Designing a minibinder against a YubB ferredoxin-like protein

The starting design was a helical minibinder of 63 residues, lying across a largely loop-built surface of its target, a YubB ferredoxin-like domain-containing protein from Bacteroidales. Nothing was tested at the bench: the structures and the effects on binding were all computed.

The target sequence: MPNWAFTSYVVTGEKKEVCDLYEKMKSLEERDGSLVKNAFGRTWLGNLVTLLGGSWEKVFCRGWWSNLRKDCDDGALRFDTESAWAELKDVRQFLQSKYPSLNIYFQSEEPGMAIYETNDGDGEYFPERIKVDHREDGDEYFETWEEVYEHVTGITGVCVSSYGELCAATKAYNKEHPENCIYFNEFKTVEE

The starting binder: MDRRDYLFYKGRWYSAEELARLLLRNYPDFQAEEPEMAEAEALAAARFFIRHKRLPPELEEEE

Here is the predicted structure of the unmutated complex.
């Protein structure tokens, strides 16, 4: 299997363009079959690229979207993707070429290479910049390191009040619980 | 050599075609219904890595 990147997208811009993109994506979901024959089906990103007049051979789009919705409060379009190896930057750039008003924000994680990235530097759409993985409790996301320290204190029973103490506590905990480790990763702002 | 058309990976410069071949070799379930489609997808991915200066996942080097 390739390393899969899991990405959340928020699309803002002129109402006309945001709505048109939503309707195009919705039409592909509701279509009788996939627009282009492919291994991922109706929501393959290559179908969207093709519908909008582009070439999936030139736009890296190996992935599919899910959870397509348009927010009534702010008018933003939201969807998630699972894609091979990386967040779909080629698709973002392609969409912006077709819809010049769009701002496309993302937060993406690829655990295999420990790549955690966002272009939402101010945290307007993705304020939770820290992921803590604990197999027993599942994954949780936090806005601040202080929240992470409190969470890990609860798991380990060891008081954590600094980044250095976080590293030490998780290392000691993982040594004693090798089948139930704690990992943490911070989403880094990428420059574009 | 125009480095904009190559990716530096594991101590060597790769063209899009060379990187695409590594991707296809390392991911045998990287399949489309037609072999030509799988090759086109791998080449698109390789060009993506080169264009964006993004390191691919760990791939076994060619023998």
């Amino acid at each position: 299997m390739p390393n899969w990147a899991f990405t959340s997208y928020v699309v803002t811009g002129e109402k006309k363009e945001v709505c048109d993109l939503y309707e195009k994506m919705k039409s592909l979901e509701e279509r009788d079959g996939s627009l282009v024959k492919n291994a991922f089906g109706r929501t393959w990103l290559g179908n969207l690229v093709t519908l909008l007049g582009g070439s999936w051979e030139k736009v890296f789009c190996r992935g599919w979207w899910s959870n397509l919705r348009k927010d009534c409060d702010d008018g933003a379009l939201r969807f998630d993707t699972e894609s091979a190896w990386a967040e779909l930057k080629d698709v973002r750039q392609f969409l912006q070429s077709k819809y010049p008003s769009l701002n496309i924000y993302f937060q993406s994680e690829e655990p295999g290479m420990a790549i955690y990235e966002t272009n939402d530097g101010d945290g307007e759409y993705f304020p939770e910049r820290i992921k803590v993985d604990h197999r027993e409790d599942g994954d949780e996301y936090f806005e601040t390191w202080e929240e992470v320290y409190e969470h890990v204190t609860g798991i380990t029973g060891v008081c954590v009040s600094s980044y250095g103490e976080l590293c030490a506590a998780t290392k000691a905990y993982n040594k004693e619980h090798p089948e139930n480790c704690i990992y943490f990763n911070e989403f880094k702002t990428v420059e574009e | 050599m125009d480095r904009r058309d190559y990716l530096f990976y594991k101590g060597r410069w790769y063209s899009a075609e060379e990187l695409a071949r590594l991707l296809l070799r390392n991911y045998p379930d990287f399949q489309a219904e037609e072999p030509e489609m799988a090759e086109a997808e791998a080449l698109a991915a390789a060009r993506f890595f080169i264009r964006h200066k993004r390191l691919p996942p760990e791939l076994e080097e060619e023998e």

The binder's third helix supplied much of the contact. Its Met37, Ala40 and Glu41 lay against target Trp56, while Ala44, Ala45 and Phe48 covered target Phe60. Binder Leu23, Tyr27, Phe30, Ala45, Phe49 and Pro57 gathered around target Trp85. Salt bridges joined binder Glu33, Glu41, Arg51 and Arg54 to target Lys37, Arg62, Asp90 and Glu117, respectively. Each trial was built on the best design so far, which we will call the parent sequence, and compared with it.

Trial 1. The Tyr27Phe/Ala44Ser variant's predicted grip on the target was tighter than before. Binder residue 27, in a loop, shed its hydroxyl but stayed against target Met1, Pro2 and Trp85. In the third helix, Ala44 had rested on target Phe60, whereas serine only grazed the stretch from Trp56 to Phe60. Binder Asp29 gained a salt bridge to target Arg62, and binder Glu41 left Trp56. We cannot divide the credit between the changes, and both were carried forward.

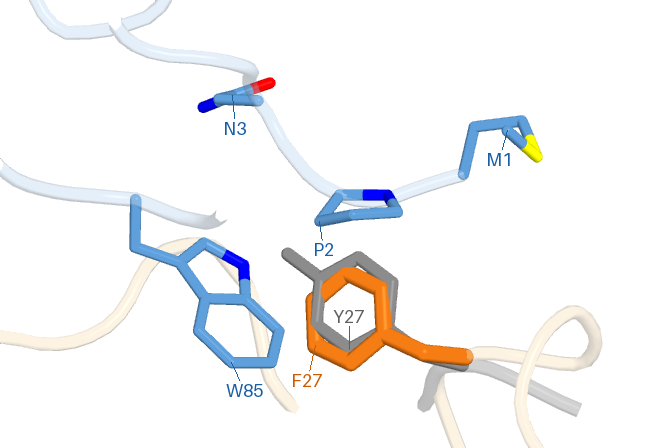
Tyr27Phe near target Met1, Pro2 and Trp85, with the old side chain in gray, the new one in orange and target residues in blue. Each close-up shows one of several predicted models, with close polar atoms joined by dashes; the text follows the consensus of the predictions, so the two can differ.

Trial 2. What Phe27Tyr/Phe30Met did to predicted binding was weaken it greatly. Binder Phe27 had touched target Met1, Pro2 and Trp85, and Phe30, in the second helix, had lain against target Arg62 and Trp85. The variant could not be placed reliably, so there were no new contacts to read. Tyrosine had fitted at 27 in the starting design, which casts suspicion on the methionine or the combination, without settling it.

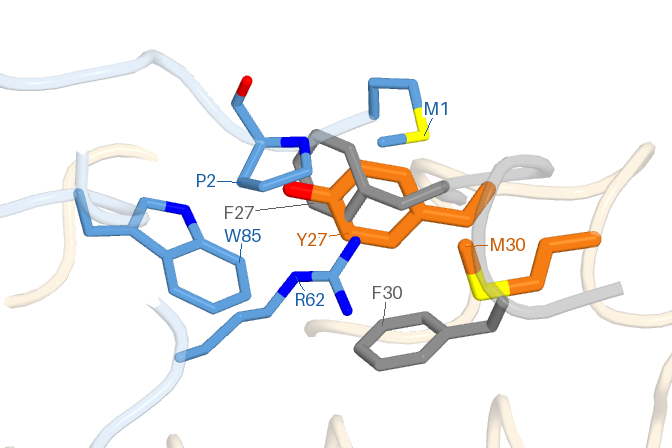
Phe27Tyr/Phe30Met with target Met1, Pro2, Arg62 and Trp85.

Trial 3. With Ala40Leu/Phe49Met, the binder was predicted to grip the target far worse. Both positions belong to the third helix, where Ala40 had sat against target Trp56 and Glu57, and Phe49 against target Trp85. Again no dependable pose emerged. Leucine may have crowded a space suited to a methyl group, or methionine may have been a poor substitute for a flat ring.

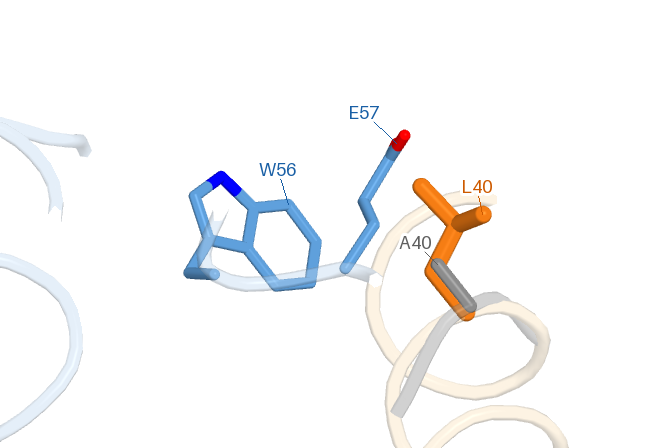
Ala40Leu, laid onto the earlier design's pose, beside target Trp56 and Glu57.

Trial 4. Basically, Ser44Val/Pro57Ile reduced predicted binding. Where serine had only brushed the target, valine pressed against its Glu57, Lys58 and Val59. Isoleucine, in the binder's final loop, kept proline's contact with target Trp85. However, binder Ala45 lost Trp85 and binder Arg54 lost target Ala86. Perhaps the branched valine nudged the helix, or the loop missed proline's stiffness.

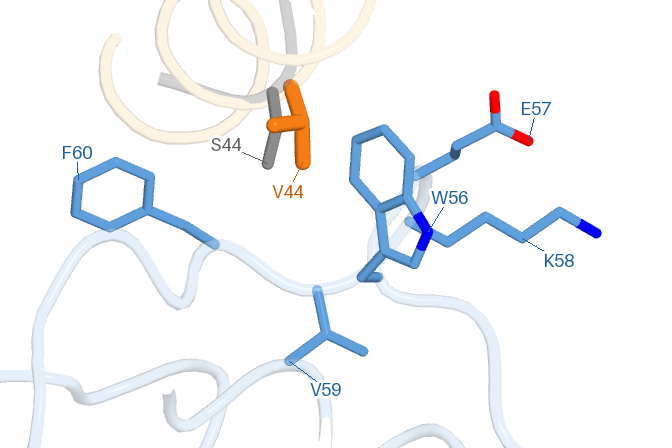
Ser44Val beside the target stretch from Trp56 to Phe60.

Trial 5. Relative to the parent sequence, Ala45Thr lowered the expected binding. Threonine touched target Phe60 and Trp85 just as alanine had, so the contacts did not explain the result. One possibility is that a polar, branched side chain sat awkwardly between these aromatic residues; threonine is also a poorer helix former.

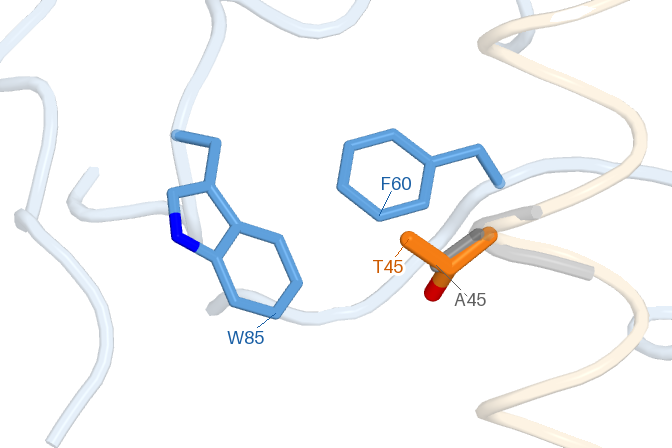
Ala45Thr with target Phe60 and Trp85.

Trial 6. For Phe30Met/Pro57Phe, the prediction was a binder likely looser than the parent sequence. Methionine retained the contacts with target Arg62 and Trp85, and Phe57 reached target Met113 as well as Trp85. Meanwhile, binder Leu23 lost Trp85, binder Glu33 left target Ala39, and the bridge from binder Asp29 to Arg62 broke. Either change could have disturbed these neighbors, but we learned that Met30 did not always abolish the pose.

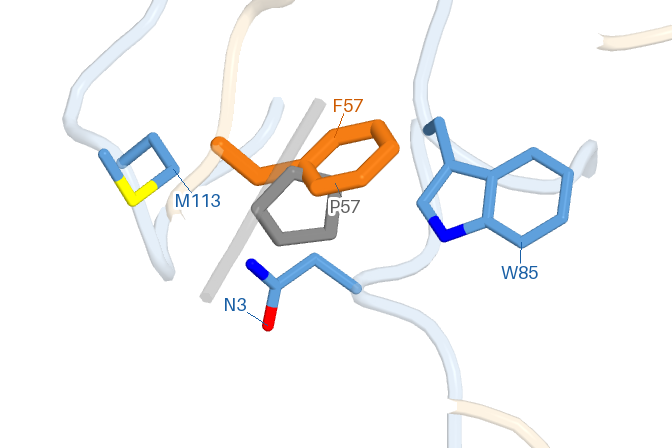
Pro57Phe with target Asn3, Trp85 and Met113.

Trial 7. The Phe49Tyr variant's modelled grip was much looser than the parent sequence's. Binder Phe49 had leaned on target Trp85, and with only a hydroxyl added, the complex lost any trustworthy arrangement. A plausible reading is that this snug, nonpolar site offered the hydroxyl neither room nor a hydrogen-bonding partner.

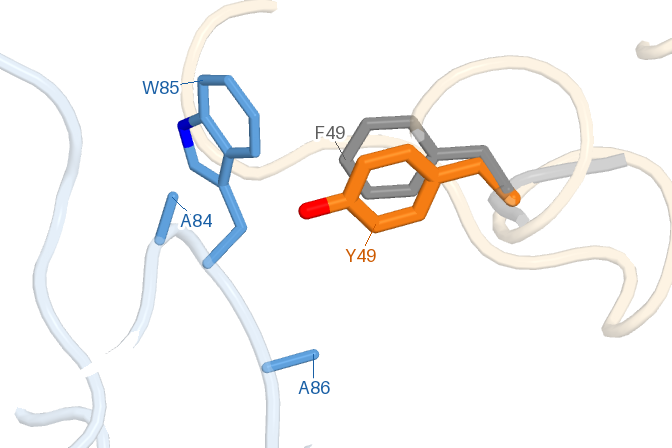
Phe49Tyr, laid onto the earlier design's pose, near target Ala84, Trp85 and Ala86.

Trial 8. Glu34Asp/Phe49Tyr weakened predicted binding sharply. Binder Glu34, in the loop before the third helix, had formed a salt bridge with target Lys37, and aspartate kept the charge on a shorter arm. The variant's placement was too uncertain to show whether that bridge survived. Since tyrosine at the Trp85 site had caused a similar loss alone, we learned little about the aspartate.

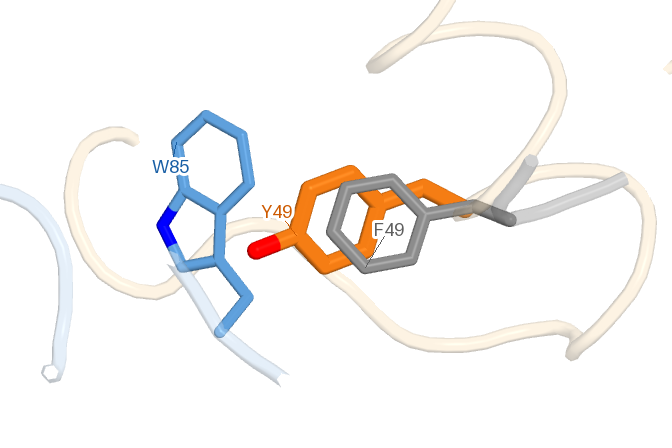
Phe49Tyr with target Trp85.

Trial 9. With Phe48Tyr, the binder was expected to hold the target far less well. From the third helix, Phe48 had spanned target Phe60, Ala86, Lys89 and Asp90. Tyrosine kept Phe60 and Asp90 but lost Ala86 and Lys89. The hydroxyl probably stopped the ring from settling into the same niche.

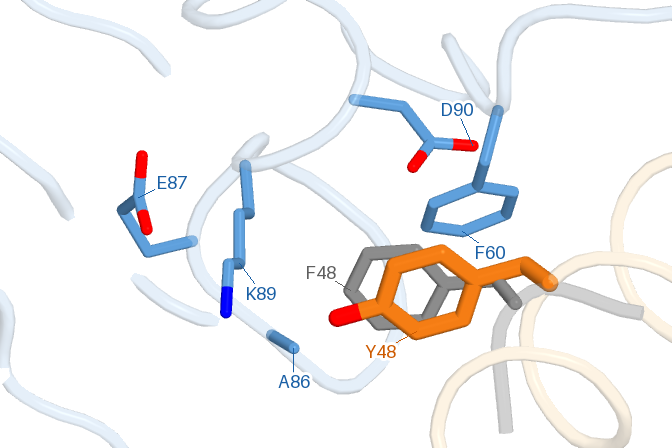
Phe48Tyr among target Phe60, Ala86, Glu87, Lys89 and Asp90.

Trial 10. In essence, Glu41Gln boosted predicted binding. This third-helix residue traded its salt bridge with target Arg62 for a hydrogen bond to the same arginine, and came to rest against target Trp44. Binder Glu33 also gave up a bridge to Arg62, instead touching target Asn38 and hydrogen bonding to the backbone of target Ala39. A neutral amide may be easier to bury beside tryptophan than a carboxylate, especially with binder Asp29 already pairing with the arginine. Gln41 joined the parent sequence.

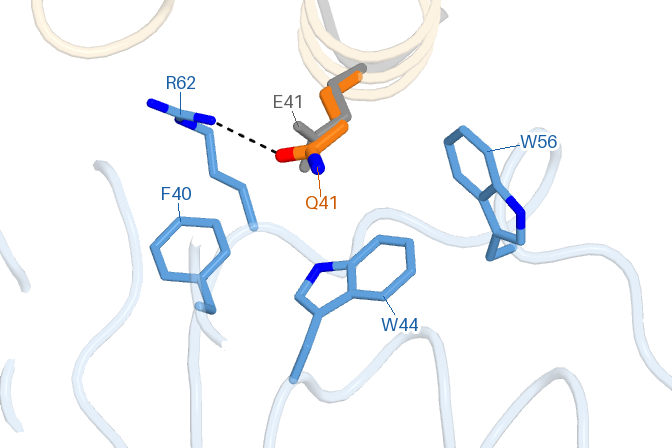
Glu41Gln with target Phe40, Trp44, Trp56 and Arg62.

Trial 11. Compared with the new parent sequence, Asp29Ile cut predicted binding severely. This second-helix position exchanged its salt bridge to target Arg62 for nonpolar contact with target Met1, Pro2 and Trp4. Binder Leu23 also slipped off target Trp85, and binder Gln41 off target Trp44. The new packing apparently could not replace the charge pair, which may have helped hold the binder in position.

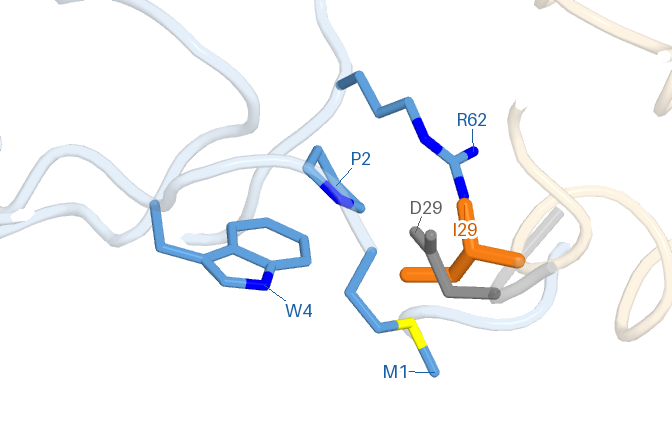
Asp29Ile with target Met1, Pro2, Trp4 and Arg62.

Trial 12. Ala45Glu/Phe48Leu gave a binder likely much looser than the parent sequence, with no credible docking position. Binder Ala45 had nestled against target Phe60 and Trp85, and Phe48 against target Phe60, Ala86 and Asp90. Burying a charge among aromatic rings is costly, and leucine covers less surface than phenylalanine, so either change could have been responsible.

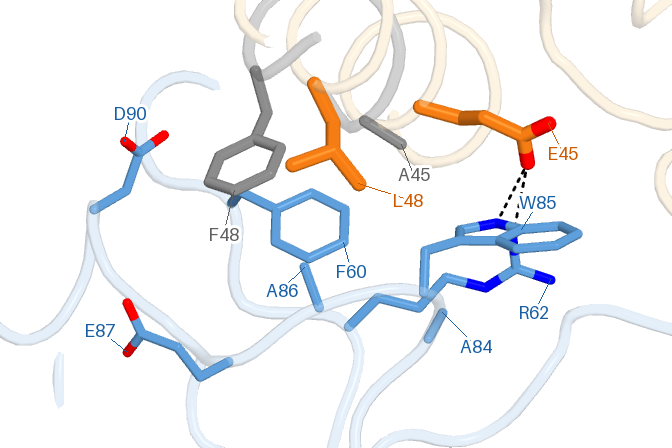
Ala45Glu/Phe48Leu near target Phe60, Trp85, Ala86 and Asp90.

Trial 13. The Phe48Ile variant's computed hold on the target was far weaker than the parent sequence's. Isoleucine still met target Phe60 but no longer reached Ala86 or Asp90. Binder Leu23 and Ala45 lost target Trp85, and a new hydrogen bond from binder Ser44 to the backbone of target Glu57 did not compensate. Taken with the tyrosine result, this suggested that the site selected for phenylalanine's shape as well as its nonpolar character.

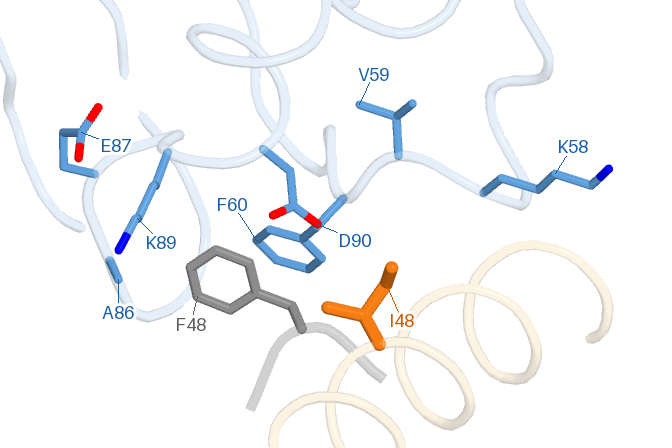
Phe48Ile with target Phe60, Ala86, Lys89 and Asp90.

Trial 14. The predicted effect of Ala32Trp was to weaken binding. In the second helix, alanine had only skimmed target Ala39, whereas tryptophan reached target Met1, Trp4 and Phe40. Yet binder Leu23, Met37 and Arg54 lost target Trp85, Trp44 and Ala86, respectively. The bulky ring seemed to buy contact at the edge by shifting the rest of the interface.

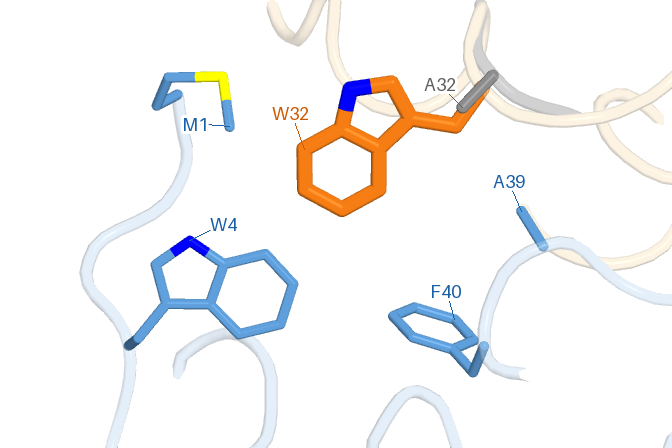
Ala32Trp with target Met1, Trp4, Ala39 and Phe40.

Trial 15. With Ala32Ser, the binder was predicted to grip about as well as before. Serine, like alanine, made only glancing contact with target Ala39. This peripheral position appeared to accept a small side chain, polar or not, and the parent sequence kept its alanine.

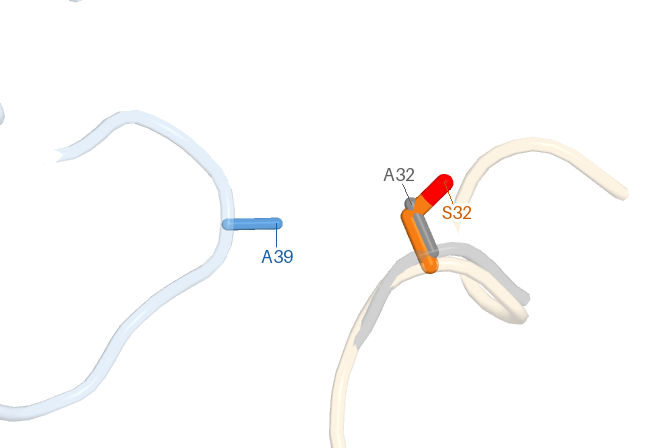
Ala32Ser beside target Ala39.

Trial 16. Phe30Asn, put simply, reduced expected binding. Phenylalanine had lain against target Arg62 and Trp85, but the small, polar asparagine made no lasting contact. Binder Asp29 lost its bridge to Arg62, and binder Glu33 its hold on target Asn38 and Ala39, while binder Asn26 and Pro28 met target Met1. The ring had probably steadied this whole stretch of the binder.

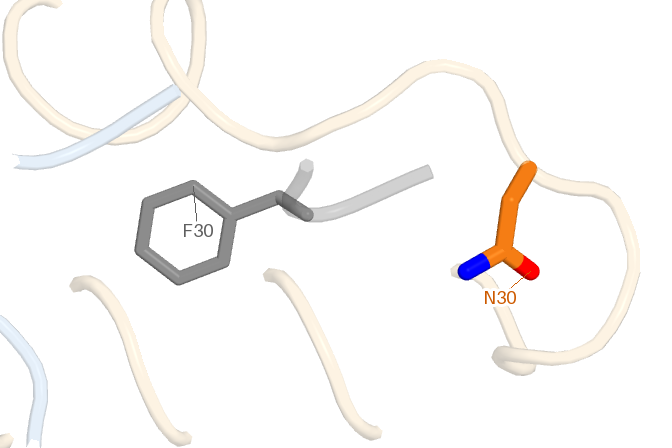
Phe30Asn, with the old binder laid onto the new pose.

The best design overall was therefore the one from trial 10, carrying Tyr27Phe/Glu41Gln/Ala44Ser. It was predicted to bind far better than the starting design, with a confidently modelled interface.

The final binder: MDRRDYLFYKGRWYSAEELARLLLRNFPDFQAEEPEMAEAQALSAARFFIRHKRLPPELEEEE

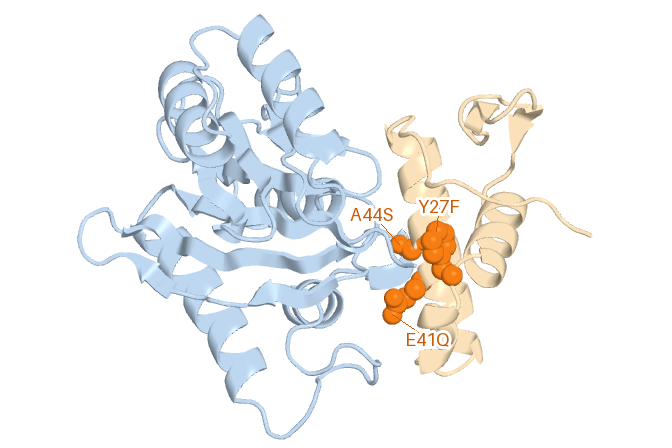
The whole final complex, with the target in pale blue, the binder in pale orange and the side chains that differ from the start as orange spheres.

So what did this target want? The predictions favored a close, nonpolar fit around its Trp85 and Phe60. On the binder, that meant phenylalanine at 30, 48 and 49 and a small alanine at 45, supported by Leu23, Phe27 and Pro57. Binder Met37 and Ala40 covered target Trp56, and Ser44 hydrogen bonded to the backbone of target Val59. The changes at 27, 40, 44 and 57 were only tried in pairs, so those preferences remained less certain.

Around target Arg62, the predictions favored an acid at binder position 29 and a neutral glutamine at 41. At the other edge, binder Arg51 and His52 met target Asp90, and binder Arg54 paired with target Glu117, though none was varied.

The predictions argued against adding a hydroxyl to the binder's rings at 48 or 49, giving up the ring at 30 or 48, putting larger polar residues at 45, and trading the charge at 29 for nonpolar contact. They also disfavored bulk at 32, where new contact at the rim came with losses across the established interface.